# Antibody Fv interface with a Clostridia helix-turn-helix domain-containing protein

Target sequence: MDAAGLGNRIHEVRRRAGISSDKLAELCDVGAVHIRKIESGSKVPSIQLFTRICNALQISPHYLLQDSLNGEITQG

Starting Fv, numbered sequentially along each chain: VH: EVQLQQSGPELEKPGASVKISCKASGYTFTNYYMNWVKQSNGKSLEWIGNIRPKFDIISYNQKFKGRATLTVDKSSSTAYMQLKSLTSEDSAVYYCARLIIEIMGMDYWGQGTTLTVSS VL: DIQMTQSPASLSASVGETVTITCRASKNIRKFLAWYQQKQGKSPQLLVYNANNLAEGVPSRFSGSGSGTQFSLKINSLQPEDFGSYYCQHGDELPLTFGGGTKLEIK

This is the structural model for those sequences.
């Protein structure tokens, strides 16, 4: 898992959505420090929290995880 | 097929208010940001703001904050933009547009609603 | 707010010619740049996103390029249906802002 890549993408999408880290924390029902640690890459969110983050930002999970995913596409 | 159907033309006097609707179809309304854009003189485009229908979270361009109000009715997949304290400078075509946050681009636009403000 | 400076403001060209429209951002917007086409009396349509990706259904004679602060839209072998207005738009932060537009007219 590329925790820094995930955190950076969460931060960037949140900024483009025009919401603060405090507001994202509120929408995700977690503490603001927890959101900041996730955005810095020092914490990896649980799958449950990650899902709430995607819903709060209305963003594809694939977009947020793409730095950690194998981008290889096999064509038949 | 994605469609954004806006309400018809409006003629208003200065100081009045107007509410323009945008009915969405062909996609899951709550999964996308709805944006409003003003076009003045058939040329200049200005972003008014957007609304996230799932949570009713709104971002406004500061130029319109206090005069524009964005709302949604999730049950009818309809977005609304209300503009109050109208002046002749508000005469323009107003568009709703679906935004894809991953690319910050508006991939589907309504047909536009012409607002004329005259005394 | 990020200002988007678009040039030229108007352009006359003949069918078959190649034209280039440019857009400059007042700060680094990375590749968060979209191009729109607006035909007379119609709403804008997305042509290009992320500076160089064609939207679905857009002919390959359109191409976008650039990053940072300098961007271009190129239209090869102009067709009659390409005449109209073109706008750039940044998406790096809020508010979203547009260039002033380029009206492409038939010579």

All structures and effects described here are computed predictions, and none comes from a binding measurement.

## Heavy-chain CDR-H1 and CDR-H2

It would seem from the model that heavy-chain Y33V with I57T leaves affinity where it was. In CDR-H1, Tyr33 packs on target Ala17 and hydrogen-bonds to the Leu57 backbone, whereas valine only grazes Gln58. In CDR-H2, Thr57 trades target Leu27 for Ile19. New contacts, from heavy-chain Asn31 to target Gln58 and heavy-chain Arg52 to target Ile19, may offset the losses. The starting design stays.

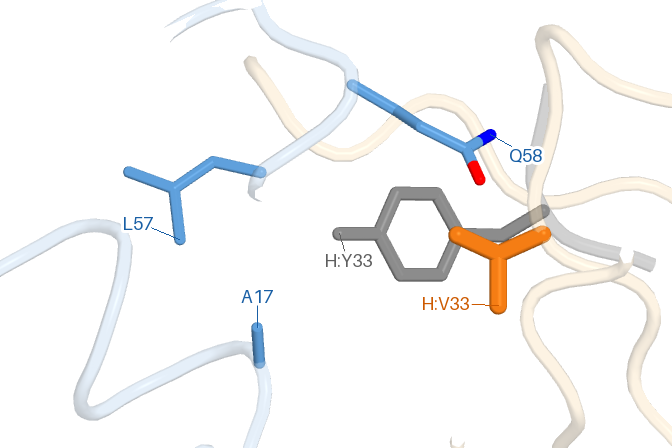
Heavy-chain Y33V near target Ala17, Leu57 and Gln58, with the old side chain gray, the new one orange and target residues blue. Throughout, dashed lines are the polar contacts of just the one model drawn; some don't hold up in repeat predictions, and the text doesn't count them.

## Around target Arg16

For light-chain F32W, the predicted binding call is an improvement on the starting design. Both CDR-L1 rings pack on target Arg16, and the broader indole may cover the arginine better. Light-chain Arg30 also no longer sits close to Arg16, which could ease repulsion. This mutant becomes the best design so far.

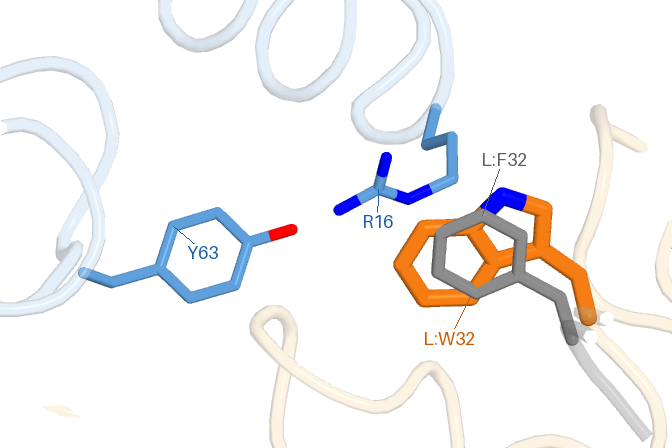
Light-chain F32W with target Arg16 and Tyr63.

Swapped into the best design so far, heavy-chain N31G and light-chain L94H are predicted to boost binding. In CDR-L3, Leu94 only skims the target in this model, while histidine hydrogen-bonds to the Arg16 backbone and packs on Ala17 and Gly18. Heavy-chain position 31 remains peripheral, but its neighbors Tyr32 and Tyr33 gain contacts with target Gln58. Either swap could be responsible, and both are kept.

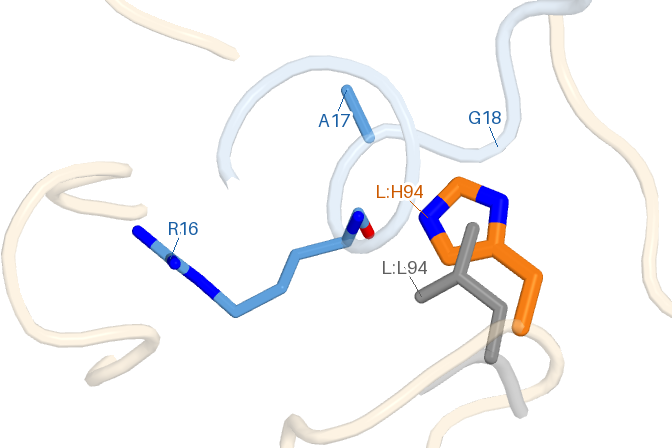
Light-chain L94H with target Arg16, Ala17 and Gly18.

After heavy-chain M104Y and light-chain W32Q, the binder is expected to show a large loss in affinity. Met104, in CDR-H3, and Trp32 both pack on target Arg16, and the mutant cannot be placed reliably on the target. Removing one ring and adding another elsewhere may spoil the fit around the arginine. Neither swap is kept.

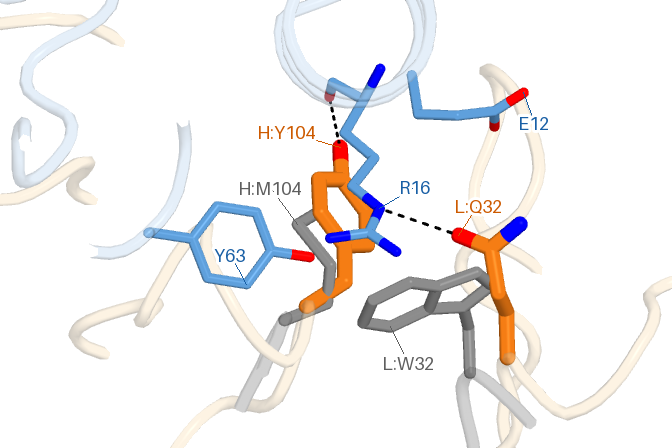
Light-chain W32Q and heavy-chain M104Y with target Glu12, Arg16 and Tyr63.

## The CDR-H2 hydrophobic patch

Scoring of heavy-chain I57L places its predicted binding about level with the best design so far. Isoleucine rests on target Leu27, while leucine lies against Ile19 and Lys23. Two heavy-chain backbone hydrogen bonds to target Gln58 and a light-chain salt bridge to Glu12 disappear at little apparent cost. The patch seems to accept either isomer, and Ile57 stays.

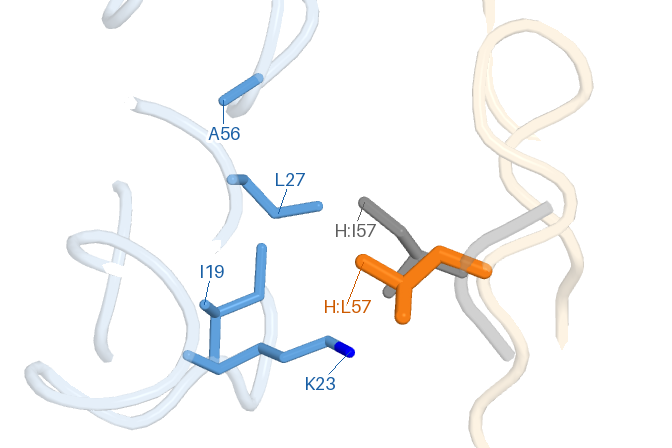
Heavy-chain I57L with target Ile19, Lys23, Leu27 and Ala56.

## Light-chain loops facing target Arg15

The light-chain R30Q mutant probably binds about as strongly, by prediction. Arg30, in CDR-L1, forms a salt bridge with target Glu12 but also sits near the like-charged Arg15. Neutral glutamine hardly reaches either, so the lost attraction and the relieved repulsion may cancel. Arg30 is retained.

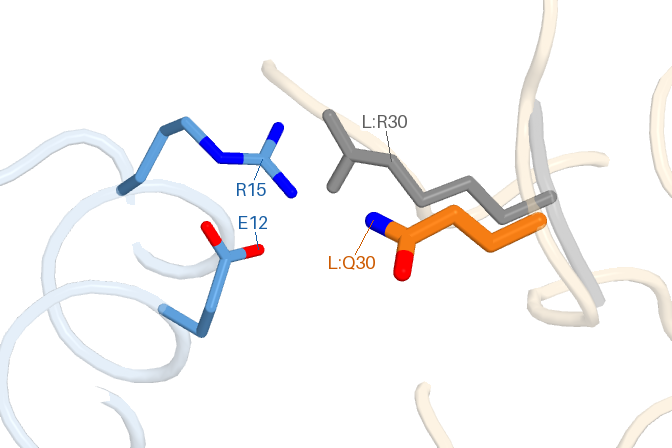
Light-chain R30Q with target Glu12 and Arg15.

It would seem that light-chain G91E with E93D leaves predicted affinity far lower. These CDR-L3 positions originally just brush target Arg16 and Arg15, respectively, and the mutant has no dependable bound structure. An extra acid might look suited to arginines, but glutamate may not fit in the space glycine leaves. Both swaps are dropped.

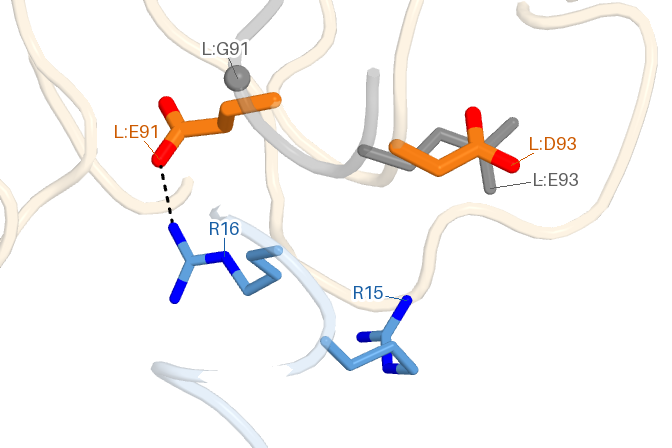
Light-chain G91E and E93D with target Arg15 and Arg16.

For heavy-chain G31H with light-chain D92E, the computed call is weaker binding than the best design so far. In CDR-L3, Glu92 keeps the salt bridge and backbone hydrogen bond that aspartate makes with target Arg15. His31 stays marginal, but the heavy-chain Tyr32 and Tyr33 contacts that arrived alongside Gly31 vanish. That suggests a CDR-H1 effect, although the swaps are not tested apart. Neither is kept.

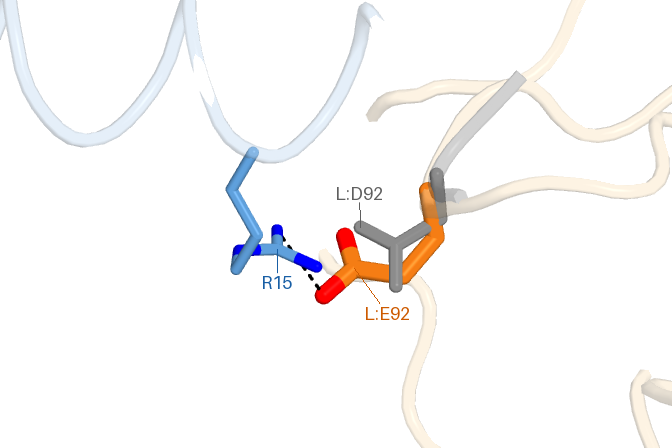
Light-chain D92E with target Arg15.

## CDR-H2 and the light-chain rim

Swapped in together, heavy-chain P53H and light-chain E93D barely alter predicted binding. Before and after, position 53 only grazes target Gln58 and position 93 only grazes Arg15. Heavy-chain Lys54 loses a backbone hydrogen bond to Gln58. Since Asp93 is tolerated here, Glu91 is the likelier cause of the earlier lost fit. The best design so far is unchanged.

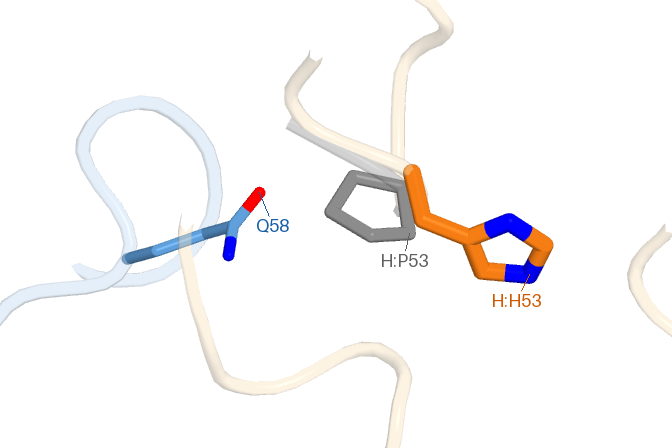
Heavy-chain P53H with target Gln58.

After heavy-chain R52I and light-chain W32F, the binder is expected to gain affinity. Arg52, in CDR-H2, hydrogen-bonds to the target Ala17 backbone and packs on Ile19 and Gln58. Isoleucine keeps only the Ile19 contact, and Phe32 packs on target Arg16 as tryptophan does. Because tryptophan came out ahead when swapped alone, Ile52 is the likelier contributor, perhaps by placing an uncharged side chain against a hydrophobic one. Both swaps carry forward.

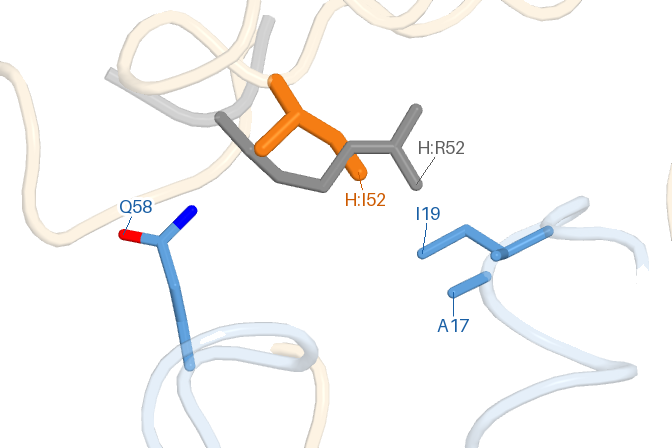
Heavy-chain R52I with target Ala17, Ile19 and Gln58.

Scoring of light-chain R30Q with H94L puts predicted binding above the best design so far. Gln30 gives up the salt bridge to target Glu12 and the repulsion from Arg15. Leu94 replaces histidine's hydrogen bond to the Arg16 backbone with packing on that residue. Light-chain Asp92 shifts its salt bridge from Arg15 to Arg16 and adds a backbone hydrogen bond there. R30Q alone was neutral in an earlier background, so the gain may depend on the combination or on the intervening swaps. Both are kept.

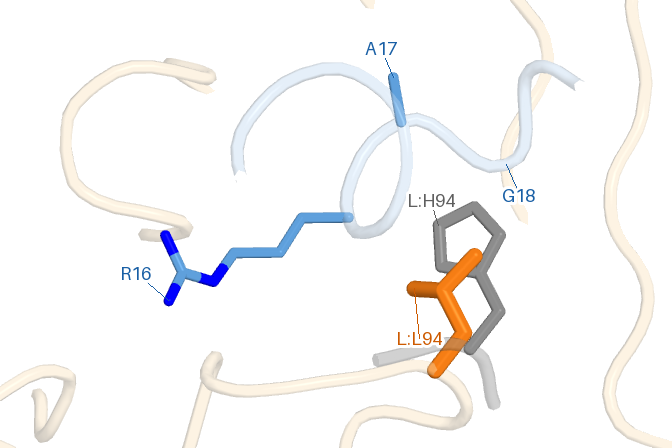
Light-chain H94L with target Arg16, Ala17 and Gly18.

## Around target Ala17 and the Gln58 loop

The mutant with heavy-chain Y33G and I101F is predicted to bind far less strongly. Gly33 makes no lasting contact, giving up tyrosine's packing on target Ala17 and Gln58 and its hydrogen bond to the Leu57 backbone. In CDR-H3, Phe101 still touches Ala17 but trades Ile59 for Gln58. Valine at 33 was tolerated earlier, so the cause may be the complete loss of that side chain, the bulkier residue at 101, or both. The mutant is set aside.

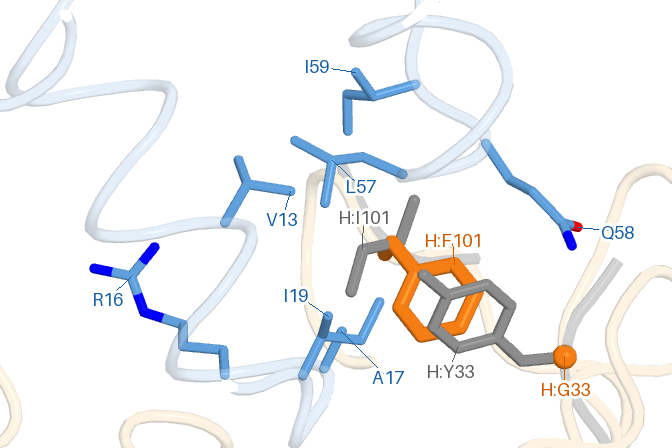
Heavy-chain I101F and Y33G with target Ala17, Leu57, Gln58 and Ile59 among the surrounding residues.

It would seem that heavy-chain S59N with E102Y leaves modelled affinity lower. In CDR-H2, Asn59 turns serine's faint contact into hydrogen bonds with the backbone of target Ala17 and Gly18. In CDR-H3, Tyr102 packs on target Ile59 and Tyr63 as glutamate does, but lacks its hydrogen bond to the Ser60 backbone. Heavy-chain Ile101 and light-chain Leu94 also lose packing. These losses may outweigh the new bonds, and neither swap is kept.

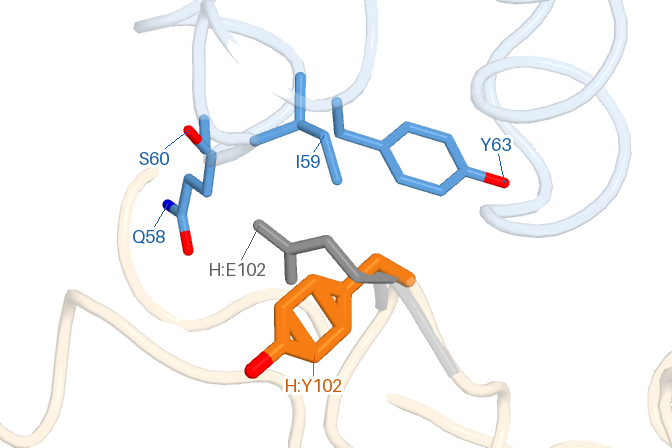
Heavy-chain E102Y with target Gln58, Ile59, Ser60 and Tyr63.

For heavy-chain G31P with light-chain D92Y, the predicted call is much weaker binding. Tyr92 keeps the backbone hydrogen bond to target Arg15 but loses both aspartate's salt bridge and its backbone bond to Arg16. Pro31 scarcely meets the target, yet heavy-chain Tyr33 and Lys54 come off Gln58. Lost charge pairing and a stiffer CDR-H1 are both plausible causes. The swaps are discarded.

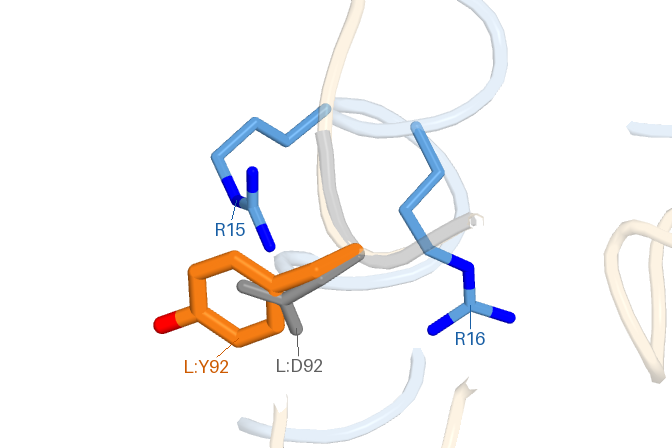
Light-chain D92Y with target Arg15 and Arg16.

Swapped into the best design so far, heavy-chain Y33W and light-chain E93I are predicted to impair binding severely. Trp33 still packs on target Ala17 but loses tyrosine's Gln58 contact and Leu57 backbone bond. Heavy-chain Ile52 and Ile57 also leave target Ile19, suggesting that the larger ring displaces its neighbors. Ile93 remains at the fringe of target Arg15, though removing the acid may also matter. Neither swap is kept.

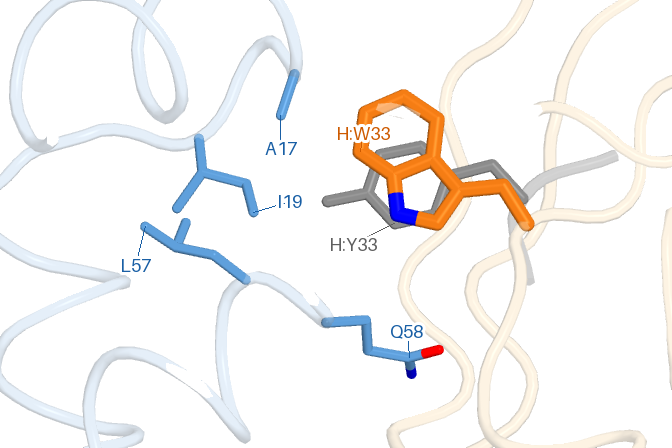
Heavy-chain Y33W with target Ala17, Ile19, Leu57 and Gln58.

## What the target wants from a binder

The best design overall carries heavy-chain N31G and R52I and light-chain R30Q, with light-chain Phe32 and Leu94 back as they began. It has a confidently modelled interface and is predicted to bind far better than the start.

Final sequence: VH: EVQLQQSGPELEKPGASVKISCKASGYTFTGYYMNWVKQSNGKSLEWIGNIIPKFDIISYNQKFKGRATLTVDKSSSTAYMQLKSLTSEDSAVYYCARLIIEIMGMDYWGQGTTLTVSS VL: DIQMTQSPASLSASVGETVTITCRASKNIQKFLAWYQQKQGKSPQLLVYNANNLAEGVPSRFSGSGSGTQFSLKINSLQPEDFGSYYCQHGDELPLTFGGGTKLEIK

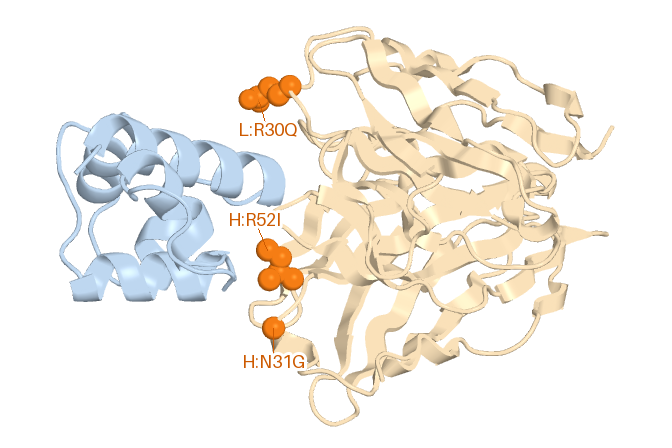
The final complex, with the target pale blue, the binder pale orange and side chains that differ from the start as orange spheres.

Around target Arg16, the predictions favor an aromatic ring at light-chain 32, nonpolar packing from heavy-chain Met104 and light-chain Leu94, and an acid at light-chain 92, preferably aspartate. Light-chain 30 does not need a positive charge.

Across target Ile19, Lys23, Leu27 and Ala56, they favor hydrophobic side chains, supplied by heavy-chain Ile52, Phe55 and Ile57. Heavy-chain Tyr33 and Ile101 cover target Ala17 and the stretch from Leu57 to Ile59, while heavy-chain Glu102 hydrogen-bonds to the target's Ser60 backbone. Glycine at heavy-chain 31 may help its neighbors settle on target Gln58.

The predictions argue against extra bulk at heavy-chain 33, 101, 102 and 104 or light-chain 91. They also disfavor glycine at heavy-chain 33, histidine or proline at heavy-chain 31, and loss of the light-chain ring at 32 or acid at 92. These warnings all come from paired swaps, so the share owed to each position remains uncertain.